Mutating a nanobody against an iron-sulfur hydrogenase component

A proline, set between a cysteine and a valine in a surface loop, marked the site on Fe-S-cluster-containing hydrogenase component 2 from Bacillota against which a nanobody was designed. Every structure and every effect on binding described here came from calculation rather than from experiment.

Target sequence: MATKMVGIKEKCVGCRICELACSINLEGVFNPKLSKIQIERGKGALDLPHVCYQCEKAACSQVCPVDAIEMEEDTGIWRLDKEACIGCGTCIDACPYGAIFMEPNNRYAIKCEICEDLHCKESCPNGALELQK

Starting nanobody: QVKLQQSGGGLVQPGGSLRLSCAASESSSGVLPMGWYRQAPGNQRELVATIKRRDRIWYADSVKGRFTISRDNAKNTVYLQMNNLEPGDTAVYYCNLYLRDEEGHYLKYWGQGTQVTVSS

Predicted complex (target, then binder):
């Protein structure tokens, strides 16, 4: 059973600490646009965490014209190969959770692939991010 | 630069068939993914069918079993056979392909668009 990171909108306070923790620890820079989890700001409403659900039937993989998104056999985690990616955005449009993003220069897509240290979950002050099976 | 010349399309009754063609003006090196999109007025362009880099084929659920994508590498042409057409298939259809530039970035090329109208 593949592990997935789940955002709990009822607990999200919109602080965006998860975006900074993800980008600095995985990309080496404080840049929310490089974060593999991103918070949708609601107008006066609760913010919504967008993080890859690790779907069993991965629409993103199915629509990718160069097959840059494949399941890693050992972990069951869907990995995006940025070297194979052509920056077309088709996976972004296909994701039902809005959890795939384009890096700022439009070279390749990014998504959460369940990092070892779980930077977003460990930084969240309100328990809005949980691992599930 | 590569030009994509589309042909086919037109007005058809529900249940009818059309075949769309899209010819590239010159060969690209290697086998690149090609696809068909459609855009109805007021809507975003949506992917309908694609032939992937390794010849895997994907169809949107709305067209599975009715549309067939194919290509002829000798003619640099991709086809979309559309059967059992419905009024909801009415749209401008675009083919596309991607070419890699000298810097390794992919450029997206579109055909000029072909109107398909299914009378209601």
């Amino acid at each position: 059973m593949a592990t997935k990171m789940v955002g709990i909108k009822e607990k999200c306070v919109g602080c965006r600490i998860c975006e900074l923790a993800c980008s600095i620890n995985l990309e080496g820079v404080f840049n929310p646009k490089l974060s593999k989890i991103q918070i949708e700001r609601g107008k006066g409403a609760l913010d919504l965490p967008h993080v890859c659900y690790q779907c069993e039937k991965a629409a993103c993989s199915q629509v990718c014209p160069v097959d840059a998104i494949e399941m890693e056999e050992d972990t069951g985690i869907w990995r995006l190969d940025k070297e194979a990616c052509i920056g077309c955005g088709t996976c972004i449009d296909a994701c039902p959770y809005g959890a795939i993003f384009m890096e700022p220069n439009n070279r390749y897509a990014i998504k959460c692939e369940i990092c070892e240290d779980l930077h977003c979950k460990e930084s969240c002050p309100n328990g809005a991010l949980e691992l599930q099976k | 630069q590569v030009k994509l010349q589309q042909s086919g399309g037109g007005l058809v009754q529900p249940g009818g068939s059309l075949r769309l063609s899209c010819a590239a003006s010159e060969s690209s090196s290697g086998v690149l993914p090609m696809g068909w999109y459609r855009q109805a007025p007021g809507n975003q362009r949506e992917l309908v069918a694609t032939i992937k880099r390794r010849d895997r084929i994907w169809y949107a659920d709305s067209v599975k079993g009715r549309f067939t994508i194919s290509r002829d590498n000798a003619k640099n042409t991709v086809y979309l056979q559309m059967n059992n057409l419905e009024p909801g298939d009415t749209a401008v259809y675009y083919c596309n392909l991607y070419l890699r530039d000298e810097e390794g970035h992919y450029l997206k090329y579109w055909g000029q668009g072909t109107q398909v109208t299914v009378s209601s």

Residues are numbered sequentially along each chain, not by an antibody scheme. In the starting model, the nanobody's CDR1 and CDR2 met that proline, P65, and its neighbours from Q62 to D67, while CDR3 lay against target I86 and C88. Each trial was made on, and compared with, the best design so far, called the template.

Trial 1 made the mutation W58Y in CDR2, where the tryptophan had rested on the target's helical Q62 and V63. Predicted affinity was higher, and the variant became the template. Tyrosine kept both contacts, and nanobody L47 now reached V63. The smaller ring may have let the framework settle closer in this pose.

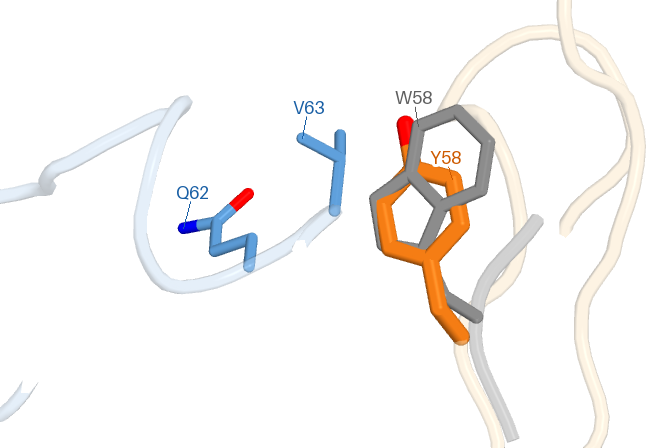
W58Y beside target Q62 and V63, with the old side chain in gray, the new one in orange and target residues in blue. Each close-up shows one of several predicted models, with close polar atoms joined by dashes; the text goes by what most predictions agree on, which may be fewer bonds.

Trial 2, Y98D/Y106K, replaced two CDR3 tyrosines that lay against target I86, with Y98 also touching C88. The pair gave a far lower predicted affinity, and the nanobody could not be placed reliably. Charged groups probably made poor substitutes for rings on this nonpolar patch, although neither mutation was tested alone.

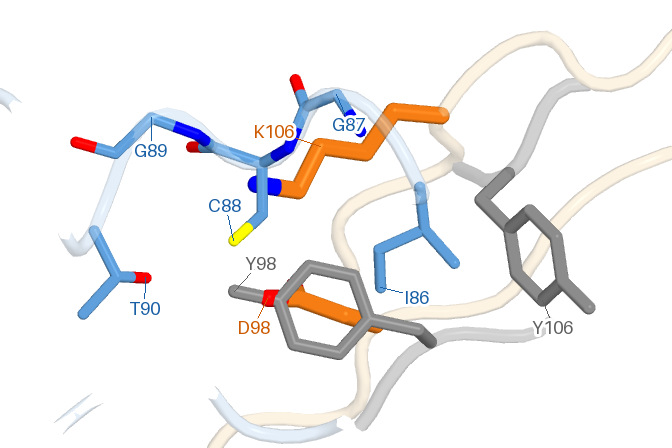
Y98D/Y106K laid onto the template's pose, near target I86, C88 and T90.

Trial 3 combined R53Y/Y58R in CDR2. R53 had leaned on target V66 and shared a backbone hydrogen bond with P65, while Y58 covered Q62 and V63. Predicted affinity was much lower, with no dependable model of the complex. Losing the ring against the helix was a plausible cause, but the change at 53 could also have contributed.

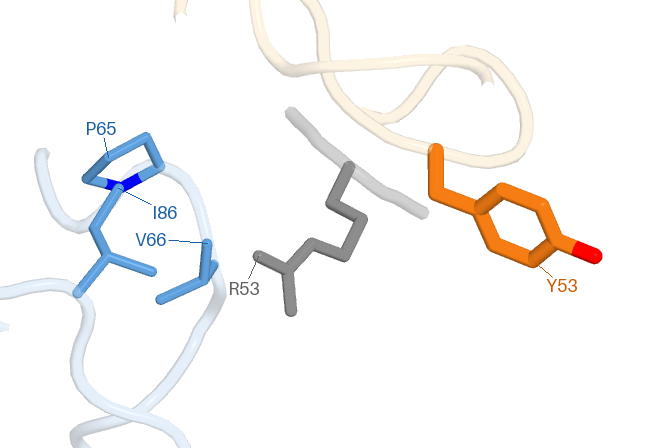
R53Y superimposed on the template's pose, with target P65, V66 and I86.

In trial 4, R53W alone altered the arginine beside target P65 and V66. Computed affinity came out lower. Tryptophan preserved both the backbone hydrogen bond and the packing against V66, so the contacts did not explain the loss.

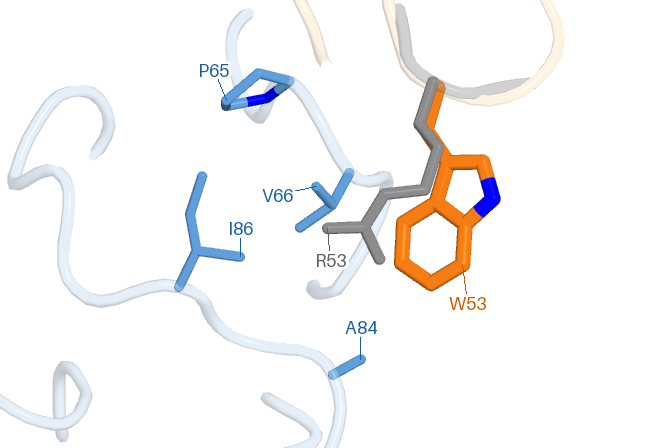
R53W among target P65, V66, A84 and I86.

Trial 5 introduced R56H at a CDR2 arginine that touched target D67 and formed a salt bridge with it. The variant had a lower predicted affinity. Histidine made a hydrogen bond to D67, but this shorter, mostly neutral side chain was probably a weaker partner for the carboxylate.

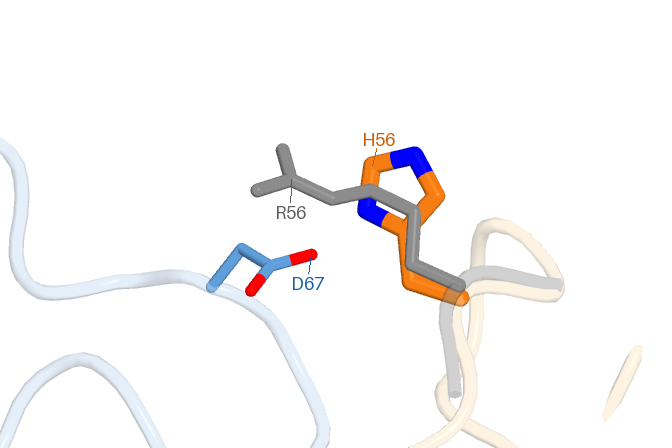
R56H next to target D67.

Trial 6, Y58R/Y106V, exchanged one tyrosine lying on target Q62 and V63 and another lying on I86. Modelled affinity was far lower, and no convincing binding arrangement emerged. Removing aromatic packing from two parts of the site likely cost too much. Y58R had now appeared in two large losses, though never by itself.

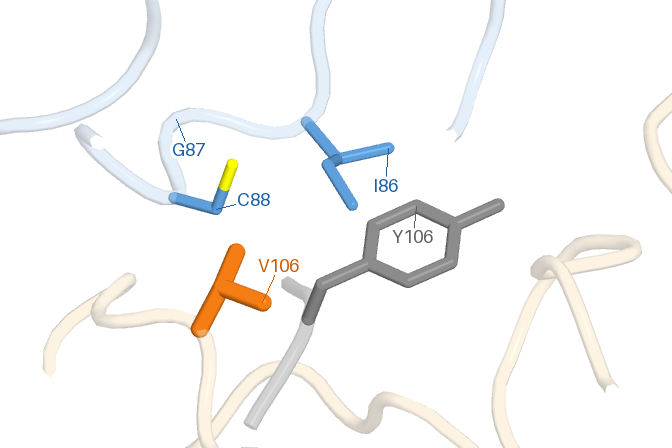
Y106V near target I86, G87 and C88.

The mutation in trial 7, Y106F, removed only the hydroxyl from the tyrosine against target I86. Predicted affinity was lower than the template's. Phenylalanine still met I86, which suggested that the hydroxyl contributed something, but the contacts did not reveal what.

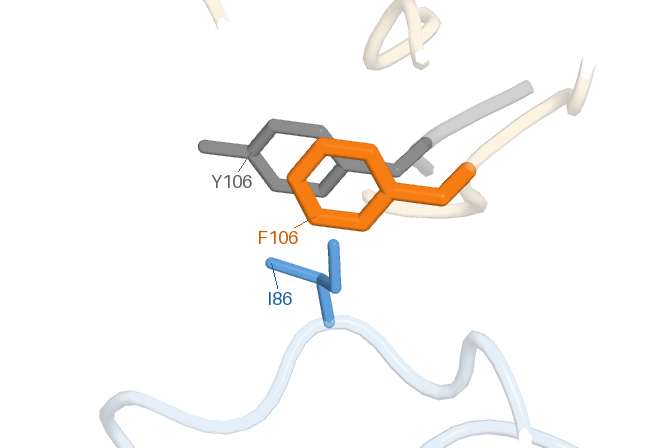
Y106F beside target I86.

Trial 8 placed K108W in CDR3, where the lysine had only grazed target C88. The result was a much lower predicted affinity and an uncertain pose. A rigid indole may have found no room where a flexible lysine fitted, or the positive charge may have mattered.

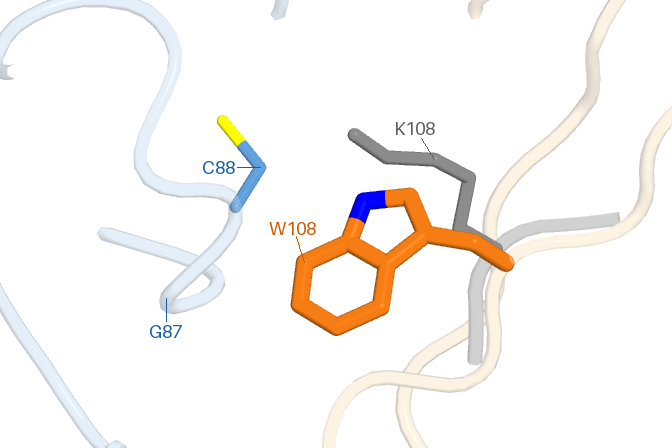
K108W laid onto the template's pose, near target G87 and C88.

Trial 9 made P33Q in CDR1, whose proline had sat against target P65. Predicted affinity was higher, and the mutation joined W58Y in the template. Glutamine stayed against P65 and added a hydrogen bond to the backbone of target V63, which a proline side chain cannot make. The pose also shifted. Framework Y37 and L47 came against target D93, with Y37 donating a hydrogen bond. In exchange, nanobody K52 stopped packing against C64 and P65, and R53 lost its backbone bond to P65. The new polar and framework contacts apparently outweighed those losses.

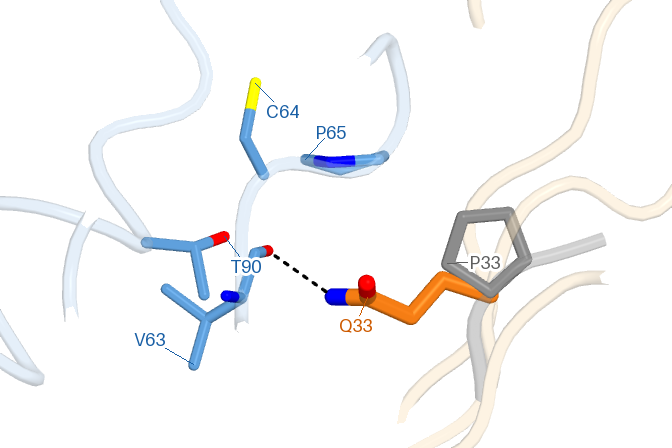
P33Q with the old binder laid onto the new pose, showing target V63, C64, P65 and T90.

Trial 10 tested K52I in CDR2. The lysine had formed hydrogen bonds to the backbone of target S61, Q62 and C64, as well as a salt bridge with D67. Computed affinity was far lower, and the complex could not be modelled with confidence. Isoleucine could make none of those bonds, but their loss was not necessarily the cause. Its side chain also branches next to the backbone, a shape that may have fitted poorly here.

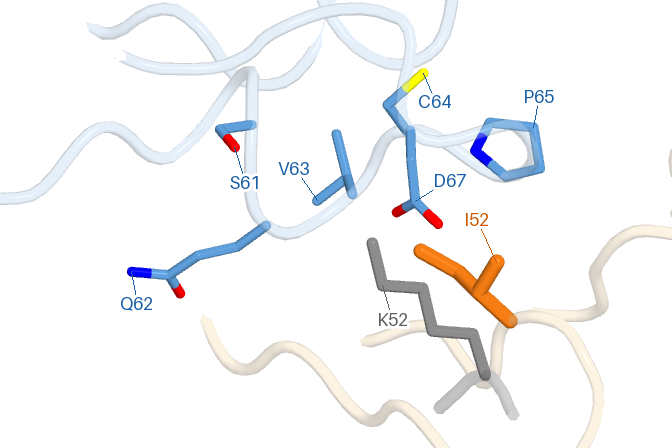
K52I beside the target stretch from S61 to P65, and D67.

Trial 11 paired Y58W/Y98V. In the template, Y58 lay against target A59, Q62, V63 and A94, while Y98 touched P65 and C88 and made a hydrogen bond to T90. Together the mutations gave a higher predicted affinity, and both were carried forward. The restored tryptophan kept the same partners, whereas valine only brushed P65 and I86. Nanobody K108 gained a hydrogen bond to the backbone of C88, and Y106 lost a contact with target V66. The larger ring may have suited the shifted pose, or the smaller residue at 98 may have let CDR3 resettle. The credit could not be divided between them.

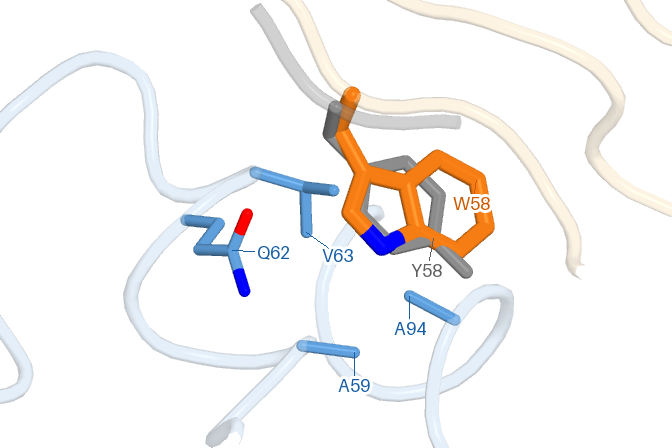
Y58W against target A59, Q62, V63 and A94.

Trial 12 made R54K at a CDR2 position with no consistent target contact. Predicted affinity was essentially unchanged, and the template kept its arginine. Lysine found no steady partner either, as might be expected for a swap that conserved charge away from the interface.

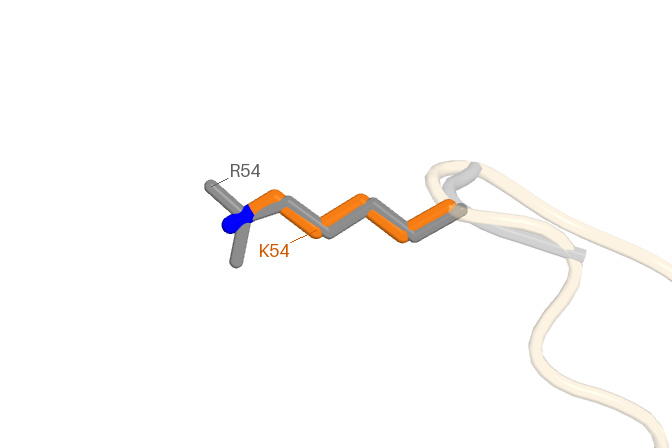
R54K, with no target residue close enough to be drawn.

Trial 13, Q33Y/T50D, changed the glutamine that bonded to target V63 and touched P65, along with a CDR2 threonine in light contact with V63 and T90. Predicted affinity was far lower, with no trustworthy pose. Tyrosine may have been too bulky to reproduce the glutamine's hydrogen bond, and aspartate may have buried an unpaired charge. Either could have accounted for the loss.

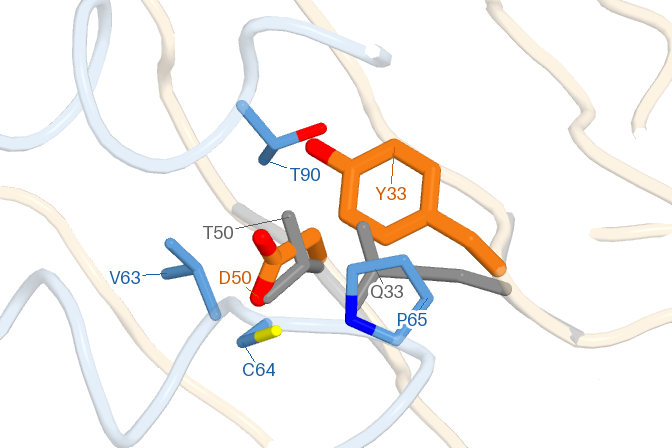
Q33Y/T50D superimposed on the template's pose, with target V63, C64, P65 and T90.

In trial 14, L32F replaced a CDR1 leucine that skimmed target P65, V66 and I86. Modelled affinity was much lower. Phenylalanine did pack against P65 and V66, so the contacts offered no clear explanation for so large a loss. The ring may have strained CDR1 or crowded the neighbouring loops.

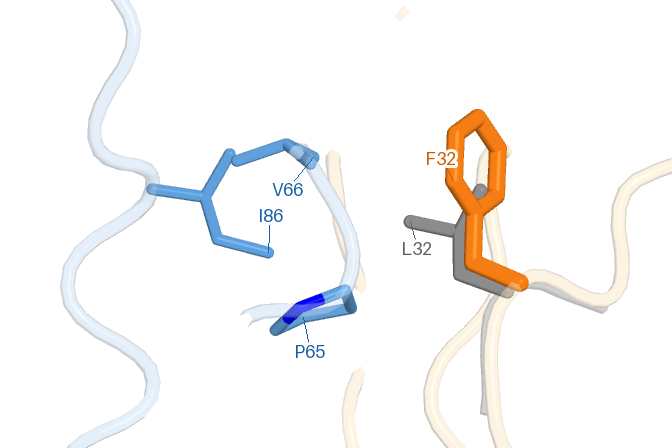
L32F among target P65, V66 and I86.

Trial 15 introduced E102Y in CDR3, where the glutamate had no lasting contact with the target. Predicted affinity stayed about level, and the mutation was not kept. Tyrosine also failed to engage the target, suggesting that this position faced solvent.

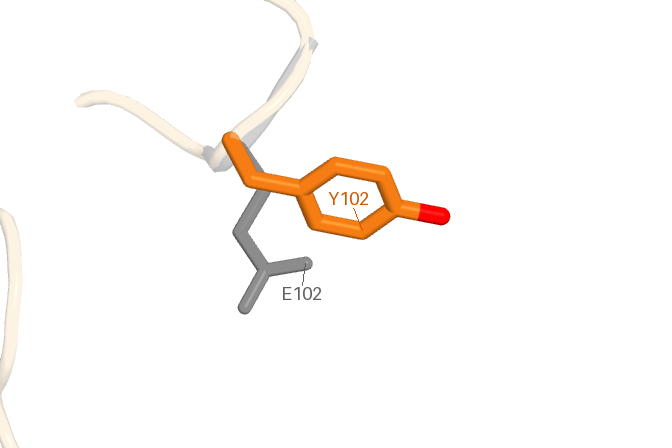
E102Y, with no target residue near enough to be shown.

Trial 16 made K52L at the lysine that, in this template, bonded to the backbone of target Q62 and C64 and paired with D67. There was little change in predicted affinity, and lysine was retained. Leucine lay against V63 and P65. Nanobody Q33 traded its P65 contact for packing and a hydrogen bond with target T90, and V98 reached C88. These gains probably offset the lost polar bonds. The salt bridge thus appeared dispensable, pointing to shape as the trouble with isoleucine, although that mutation had been made on an earlier template.

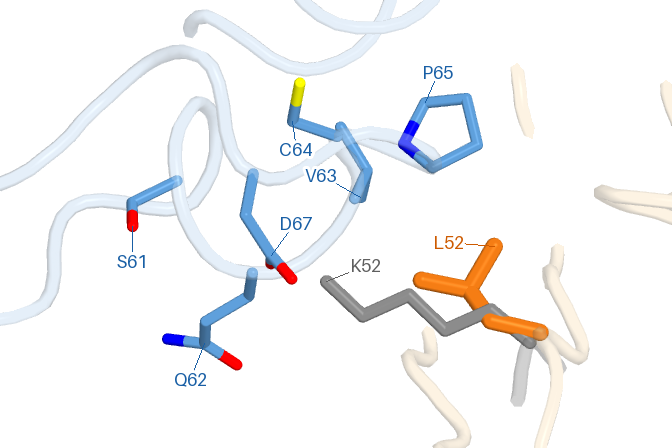
K52L beside target S61, Q62, V63, C64, P65 and D67.

The best design overall came from trial 11, with a confidently modelled interface and a far higher predicted affinity than the starting nanobody. Because position 58 had returned to tryptophan, it differed from the start only by P33Q/Y98V.

Final nanobody: QVKLQQSGGGLVQPGGSLRLSCAASESSSGVLQMGWYRQAPGNQRELVATIKRRDRIWYADSVKGRFTISRDNAKNTVYLQMNNLEPGDTAVYYCNLVLRDEEGHYLKYWGQGTQVTVSS

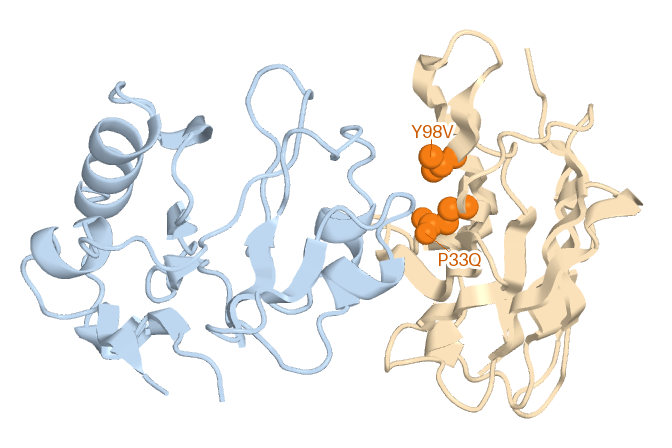
The whole final complex, with the target in pale blue, the nanobody in pale orange and the side chains changed by P33Q/Y98V as orange spheres.

Against this target, the predictions favored a binder that combined hydrogen bonds to the backbone just before P65 with aromatic packing on either side. On the nanobody, that meant glutamine at 33 to bond with target V63, tryptophan or tyrosine at 58 over Q62 and V63, and tyrosine rather than phenylalanine at 106 against I86. Position 52 accepted lysine for polar bonds or leucine for packing. Valine at 98 was favored in company with W58, with lysine at 108 reaching the backbone of target C88. The framework extended the modelled interface, with Y37 and L47 on target D93 and D61 paired with target K57, although nanobody K64 placed a like charge nearby and none of these positions was varied.

The predictions disfavored isoleucine at 52, bulky rings at 32 and 108, and the double mutations that put new charges at 50, 58, 98 or 106. In the earlier pose, arginine was also preferred to tryptophan at 53 and to histidine at 56. Mutations at 54 and 102, which lacked steady target contact, left predicted affinity about where it was.